# Editing a minibinder against a lipocalin-like domain-containing protein

The target was a lipocalin-like domain-containing protein: MKHTLLPVILPFALLLSCTSATTTNTTTAVPITGTWQLVSGTTIAKGDSTTTDYTKGSRMIKIINDSHFAFLKHDLNSPKDSSNHFDAGGGSYTLTGNAYTEHLDYYADRNWEGKTFDFTVTISNDTLIQRGMEKVEGAGIDREIIERYVRVK

The starting minibinder: ANPGNITEPEVIAKIRRLIRRIRRSRRRGSRSSGSDDEEEIEKLLRQVLNAARRSGMTPEQLMKLMRKLA

Here is the predicted structure of the unmutated complex.
């Protein structure tokens, strides 16, 4: 009398465990992709704050695709025969919910280039608000910034 | 990050830090380790010059501001 049914199916249970690891509990990422124009910036340091109107004297845009950001800034009122106060930079970013981390991989000032900056981002009525700390020891920067952007169609 | 966003109050704060550092070096007198003081003062001066340039300040505007604060 042979009762040898060998249940050799023990190892297949490990194959089903792969499905449990893919469930994300994260909130939906803020839809920051697009082209944005800076309209105001507030800097806060040692209890003092200064708000700059970026609709006068200069213009800055920020372009955000699925993996990278870039910004371009120039003067609006510089004399034709003088240097434009031009600024540009960019790099990679990550976004989890409203937690936006950018890596300034491309910038002219070596004190800033290669630094990582953590911000909170929100969008309300096509206004993007980016807020967080900037600390760049070599440049003597230790401040909070709040930047307000409007979407460029 | 917005490296090009340097306000006049931020330039003033850096100038004041530089002035305080110079005054502290003079009060320590001849016994200070001069190369460390000189190195820190040079660093702070570079930060003032860079901040002024980024803020759109001309060299004449910066010089006038530094004299006012001295």
């Amino acid at each position: 009398m042979k009762h040898t049914l060998l249940p050799v199916i023990l190892p297949f249970a490990l194959l089903l465990s792969c499905t449990s690891a893919t469930t994300t509990n994260t909130t939906t990422a803020v839809p920051i992709t697009g082209t944005w124009q800076l309209v105001s910036g507030t800097t806060i340091a040692k209890g003092d704050s200064t708000t700059t109107d970026y609709t006068k004297g200069s213009r800055m845009i920020k372009i955000i695709n699925d993996s990278h950001f870039a910004f371009l800034k120039h003067d609006l009122n510089s004399p034709k025969d003088s240097s434009n106060h031009f600024d540009a930079g960019g790099g990679s970013y990550t976004l989890t919910g409203n937690a936006y981390t950018e890596h300034l991989d491309y910038y002219a000032d070596r004190n800033w280039e290669g630094k990582t900056f953590d911000f909170t981002v929100t969008i309300s009525n096509d206004t993007l608000i980016q807020r967080g700390m900037e600390k760049v020891e070599g440049a003597g920067i230790d401040r909070e910034i709040i930047e307000r952007y409007v979407r460029v169609k | 990050a917005n490296p090009g966003n340097i306000t006049e109050p931020e330039v003033i704060a850096k100038i004041r830090r530089l002035i305080r550092r110079i005054r502290r070096s003079r009060r320590r007198g001849s016994r200070s380790s001069g190369s460390d003081d000189e190195e820190e003062i040079e660093k702070l001066l570079r930060q003032v010059l860079n901040a002024a340039r980024r803020s759109g300040m001309t060299p004449e505007q910066l010089m006038k501001l530094m004299r006012k604060l001295a």

All structures and binding effects here were a prediction model's estimates, not measurements.

## The N-terminal tip and the helices

The first design put proline in place of the binder's Ala1. In a word, the prediction was better. At the tip of the N-terminal loop, alanine had rested against the target's Trp112 and Phe117 and made a backbone hydrogen bond to Glu102. Proline gave up that bond but extended the packing to Phe69, Glu102, Leu104 and Glu134, so its ring plausibly filled this partly aromatic pocket more fully. This became the working design.

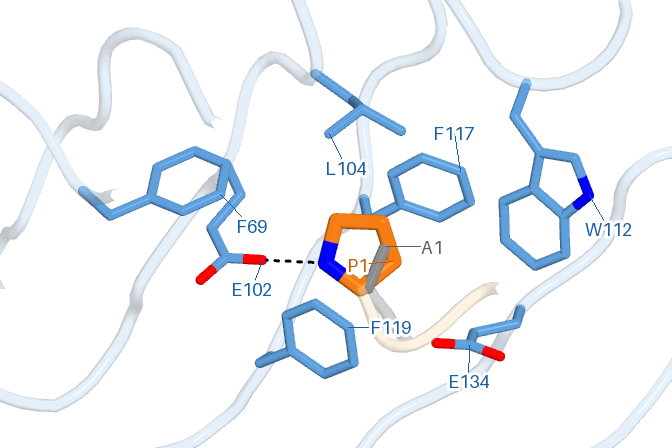
Proline (orange, new) in place of Ala1 (gray, old), with target residues in blue, including Phe69, Trp112 and Phe117. Throughout, dashed lines are the polar contacts of just the one model drawn; the description keeps to bonds found in a majority of the models.

Next came methionine in place of Lys14, alanine in place of Ser25, lysine in place of Arg54 and arginine in place of Gly56. Predicted affinity increased. On the binder's first helix, Met14 traded a hydrogen bond to the target's Gly140 backbone for packing against Gly140 and Ile141, while position 25 stayed out of steady contact. On the second helix, Lys54 exchanged a hydrogen bond to the target's Tyr107 for a salt bridge with Asp109. In the loop beyond, Arg56 paired with the target's Asp75 and leaned on His85. No edit could be credited alone, and all four were carried forward.

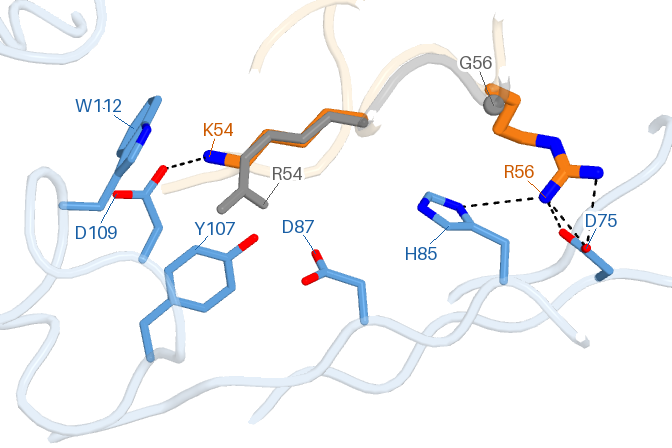
Lysine in place of Arg54 and arginine in place of Gly56, with the target's Asp75, His85, Tyr107 and Asp109.

The third design had alanine in place of both Pro1 and Met14, histidine in place of Lys54 and glycine in place of Arg56. The modelled interaction was essentially unaffected. Packing shrank at binder positions 1 and 14, and the salt bridges to the target's Asp75 and Asp109 disappeared. However, His54 hydrogen-bonded to and lay against the target's Tyr107 and Asp109, which may have compensated. The working design stayed as it was.

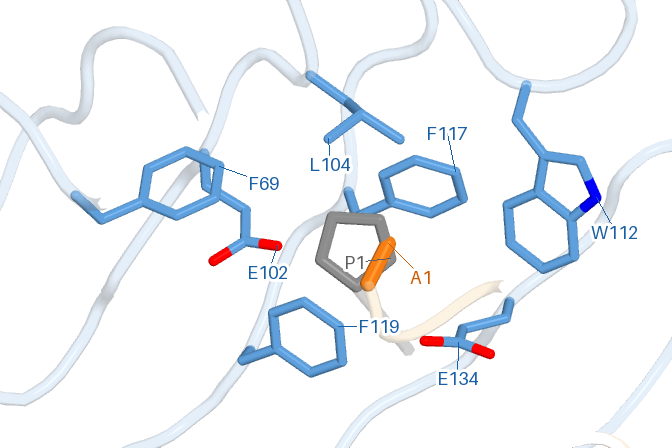
Alanine in place of Pro1, with the target's Glu102, Trp112 and Phe117.

Alanine in place of Pro1, together with lysine in place of Arg56, led to roughly equal predicted affinity. Lys56 preserved the contacts with the target's Asp75 and His85, suggesting that either positive side chain could serve. Ala1 packed less extensively but recovered its backbone bond to the target's Glu102. Neither edit was kept.

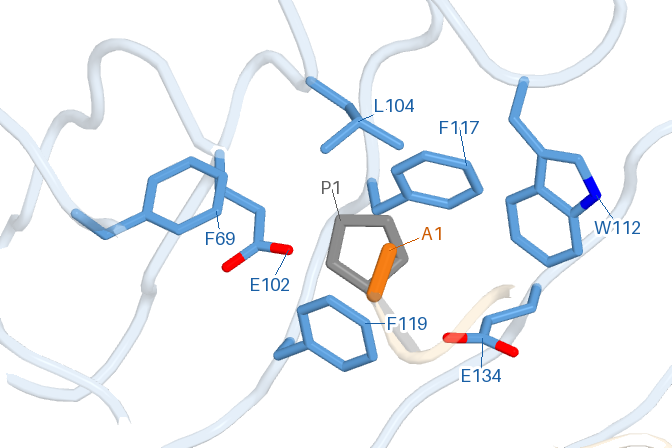
Alanine in place of Pro1, shown among the target's Phe69, Glu102 and Phe117.

## The N-terminal loop and its helical neighbours

Another design combined methionine in place of Gly4, arginine in place of Glu10, histidine in place of Gln47 and aspartate in place of Asn50. The prediction flagged a possible large loss of affinity. The binder could not be placed reliably, leaving only the old contacts as clues. Gly4 had bonded through its backbone to the target's Lys73 and Asp87, and the second helix's Gln47 to the backbone of the target's Glu137 and Gly138. On the first helix, Glu10 had formed a salt bridge with the target's Arg143, which an arginine might repel. The causes could not be separated, and the edits were dropped.

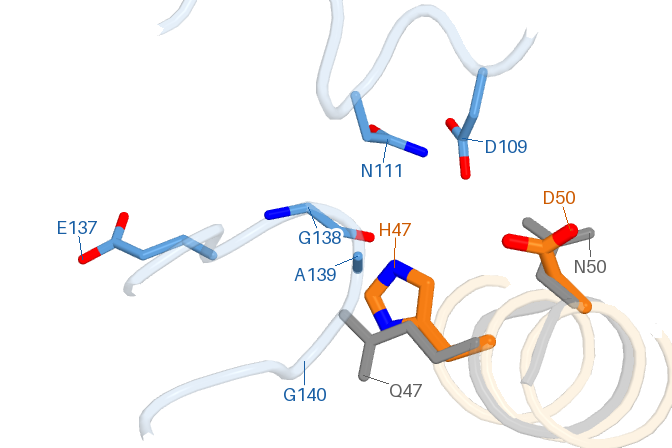
Histidine in place of Gln47 and aspartate in place of Asn50, overlaid on the working design's pose, with the target's Asn111, Glu137 and Gly138.

Then came phenylalanine in place of both Pro1 and Met14, arginine in place of Asn2 and histidine in place of Gly4. Summed up briefly, the prediction was far worse, with no trustworthy bound structure. The binder's Asn2 had hydrogen-bonded to the target's Glu147 and, through its backbone, to Glu134 and Arg143. Several bulky replacements may have overcrowded this closely held loop. None was retained.

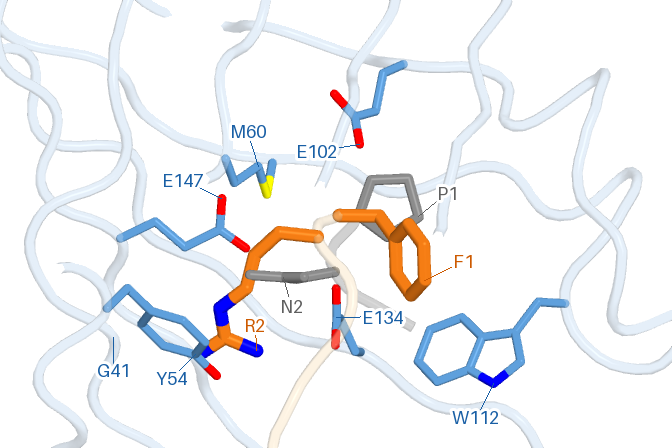
Phenylalanine in place of Pro1 and arginine in place of Asn2, with the target's Met60, Trp112, Glu134 and Glu147.

With alanine in place of Pro1 as the only edit, predicted affinity was about maintained. Alanine again exchanged broad packing for a backbone bond to the target's Glu102, while still touching Phe117. Proline's earlier advantage therefore seemed to depend on the rest of the binder. The working design kept Pro1.

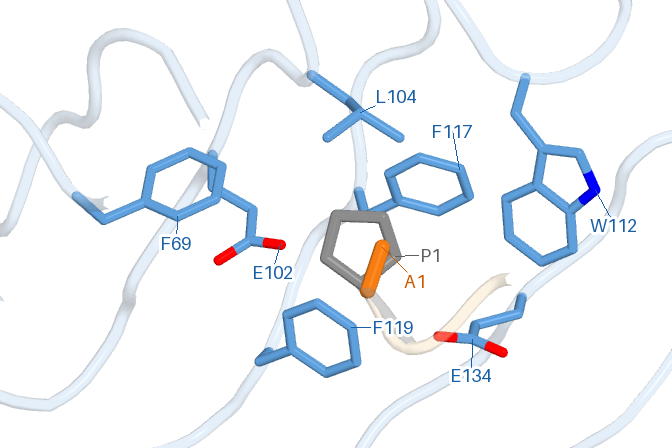
Alanine in place of Pro1, beside the target's Glu102, Leu104 and Phe117.

Phenylalanine in place of Asn5 left the computed interaction largely unaffected. This loop position lost its hydrogen bond to the target's Lys73, but the ring lay against Thr52 and Tyr54, and the backbone bond to Arg143 survived. Added packing may have offset the lost polar contact. The edit was not adopted.

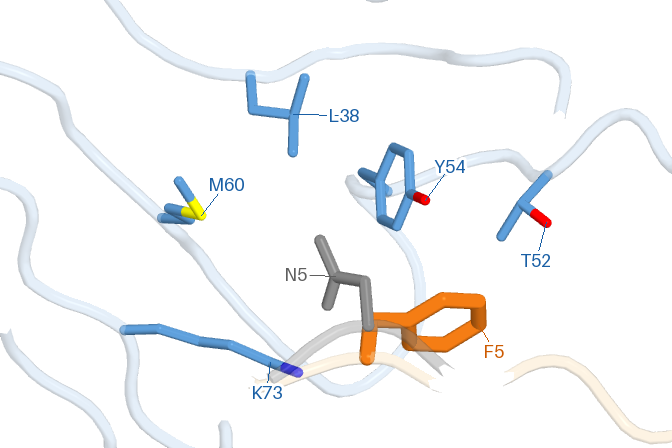
Phenylalanine in place of Asn5, with the target's Thr52, Tyr54 and Lys73.

The ninth design carried leucine in place of Asn5, arginine in place of Glu10, glutamine in place of Arg53 and glycine in place of Lys54. The result was a large predicted loss of affinity, and no dependable pose. The edits removed the binder's salt-bridge partners for the target's Arg143 and Asp109, and glycine could have loosened the second helix. Arg10 had now appeared in two poorly ranked designs, making it a suspect, though it was never tested alone. The working design was unchanged.

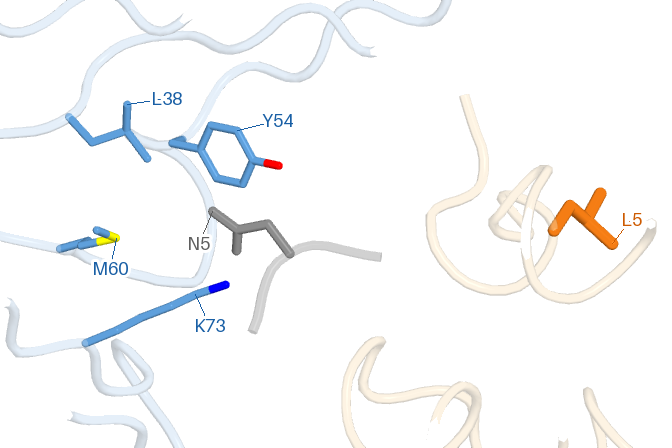
Leucine in place of Asn5, overlaid on the working design's pose, with the target's Leu38, Tyr54, Met60 and Lys73.

## The aromatic patch and nearby aspartates

Alanine in place of Pro3, paired with histidine in place of Asn50, raised a flag for a possible steep drop in affinity. Pro3 had nestled against the target's Phe71, Tyr107 and Trp112. Alanine kept only the Trp112 packing, adding a backbone bond to Tyr107. His50 engaged the target's Asp109, while the binder's Lys54 lost its salt bridge there and Asn2 lost its backbone bonds to the target's Glu134 and Arg143. Proline may have both fitted the aromatic rings and braced the loop, but His50 could share the blame. Both edits were discarded.

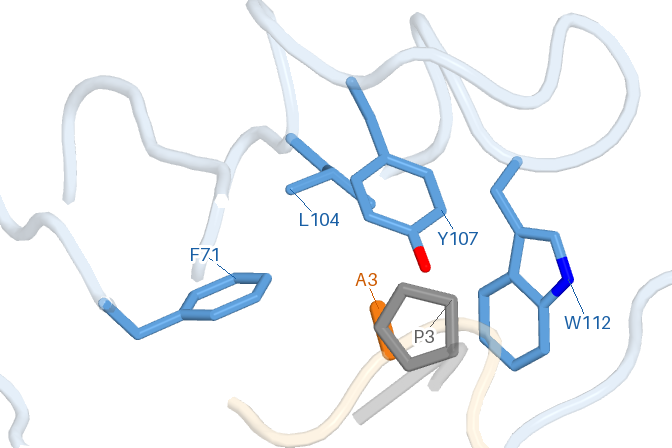
Alanine in place of Pro3, with the target's Phe71, Leu104, Tyr107 and Trp112.

The next design put threonine in place of Pro1, methionine in place of Pro3 and glutamate in place of both Lys54 and Arg56. The short verdict on predicted binding was much worse. No convincing complex emerged. Losing both prolines could have made the loop floppier, and the glutamates put negative charge at positions that had faced the target's Asp109 and Asp75. The working design stood.

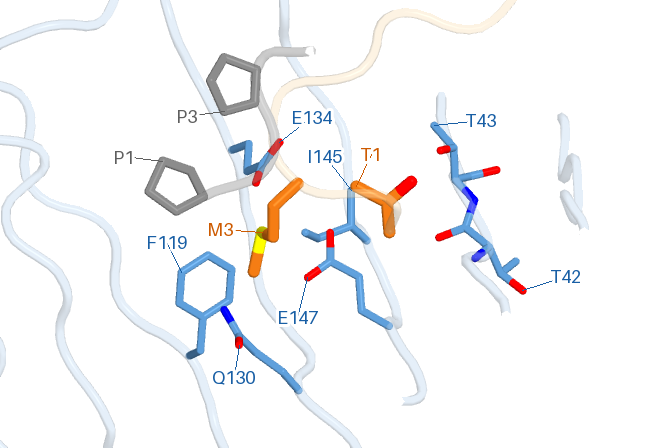
Threonine in place of Pro1 and methionine in place of Pro3, overlaid on the working design's pose, with the target's Phe119, Glu134 and Glu147.

## Around the target's Ile141 and Arg143

With valine in place of Met14, predicted affinity decreased. Methionine had reached the target's Gly140 and Ile141, whereas the shorter, branched valine only grazed Gly140. Lost reach was a plausible cause, although alanine here had been tolerated alongside other edits, so valine's poorer fit to a helix may also have mattered. Met14 stayed.

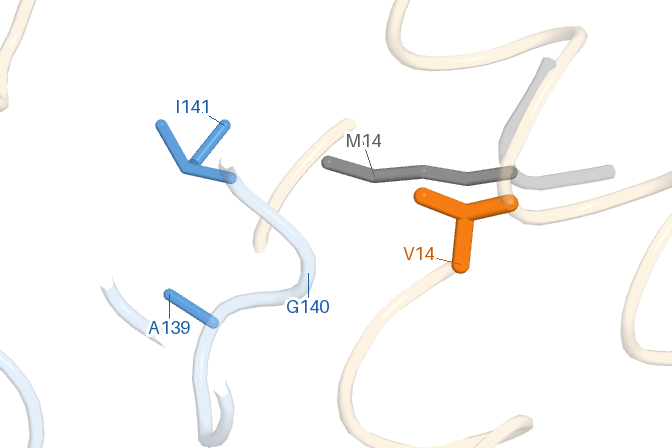
Valine in place of Met14, with the target's Ala139, Gly140 and Ile141.

Valine in place of Ile6 arrived with alanine in place of Arg21, and the modelled interaction benefited. The contacts did not readily explain why. In the loop, Val6 only brushed the target's Ile141 and Arg143, where isoleucine had packed against Ile141, and position 21 on the first helix made no lasting contact either way. Nearby, the binder's Asn2 and Asn5 gained hydrogen bonds to the target's Tyr54, though other contacts were lost. Both edits entered the working design.

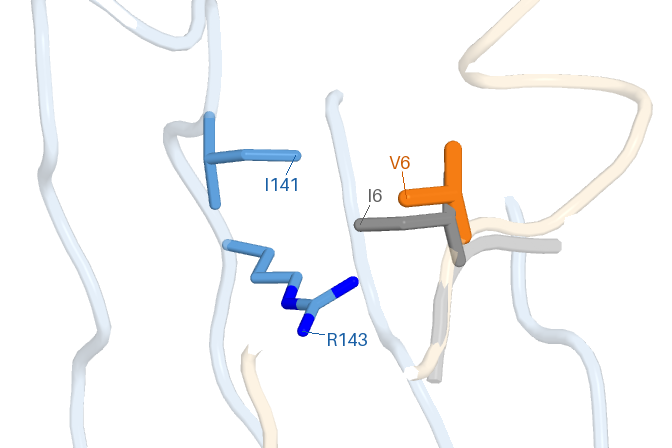
Valine in place of Ile6, with the target's Ile141 and Arg143.

Phenylalanine in place of Gly4, with aspartate in place of Asn5, gave a predicted loss of affinity. Phe4 touched a broad target surface, including Leu38, Tyr54, Met60 and Phe71, but the backbone bond to Asp87 vanished. Asp5 lacked asparagine's bond to the target's Thr43, and the binder's Asn2 lost its hold on the target's Met60 and Glu147. The ring may have gained its packing at its neighbours' expense, although the new charge could also have hurt. Neither edit was kept.

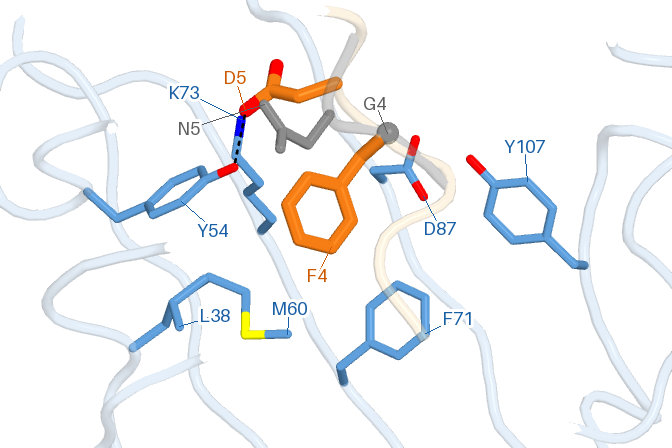
Phenylalanine in place of Gly4 and aspartate in place of Asn5, with the target's Tyr54, Met60, Phe71 and Asp87.

A further design had glutamine in place of Asn2, alanine in place of Val6, lysine in place of Met14 and phenylalanine in place of Gln47. It was flagged for a possible severe loss of affinity, and its placement was uncertain. A longer side chain at position 2 might have disturbed the loop's hydrogen bonds, and phenylalanine could not reproduce Gln47's bonds to the target's backbone. These edits were set aside.

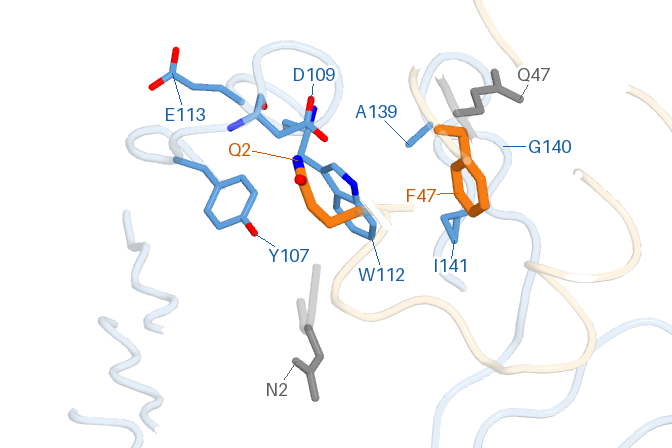
Glutamine in place of Asn2 and phenylalanine in place of Gln47, overlaid on the working design's pose, with the target's Tyr107, Trp112 and Ala139.

Glutamine in place of Glu10 was tried alone. Put simply, predicted binding was far worse, and the binder had no reliable pose. Glutamine is about the size of glutamate but lacks its charge, which pointed to the salt bridge with the target's Arg143 as an important anchor. That also fitted both designs containing Arg10. Glu10 was retained.

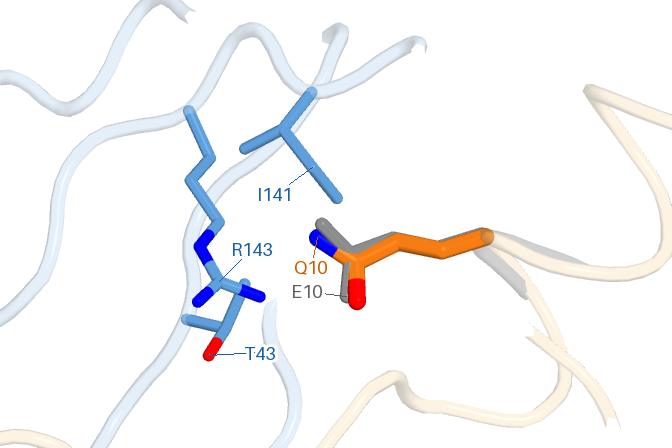
Glutamine in place of Glu10, overlaid on the working design's pose, with the target's Thr43, Ile141 and Arg143.

## The whole interface

The best design overall was the thirteenth: PNPGNVTEPEVIAMIRRLIRAIRRARRRGSRSSGSDDEEEIEKLLRQVLNAARKSRMTPEQLMKLMRKLA

It carried Pro1, Val6, Met14, Ala21, Ala25, Lys54 and Arg56. Its interface was modelled with confidence, and it was predicted to be far better than the starting design.

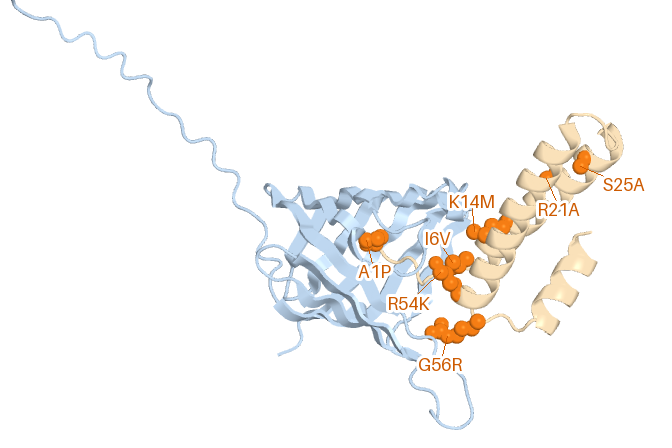
The final complex, with the target in pale blue, the binder in pale orange and side chains that differ from the start as orange spheres.

The predictions favored a binder with a closely fitted N-terminal loop: Asn2 hydrogen-bonding to the target's Tyr54 and Glu147, Pro3 against the aromatic patch, and a small Gly4 bonding to the target's Asp87. Binder position 1 accepted proline or alanine, and position 5 asparagine or phenylalanine.

The clearest single preference was for negatively charged Glu10 opposite the target's Arg143. Methionine was favored over valine at binder position 14. Gln47's bonds to the target's backbone, and positive side chains at 54 and 56 facing the target's Asp109 and Asp75, completed the interface, though Gln47 was never edited alone and those salt bridges were dispensable in one combination. The predictions argued most directly against removing Glu10's charge. Less directly, they argued against bulk at binder positions 2 and 4, replacing Pro3, and acidic side chains facing the target's aspartates.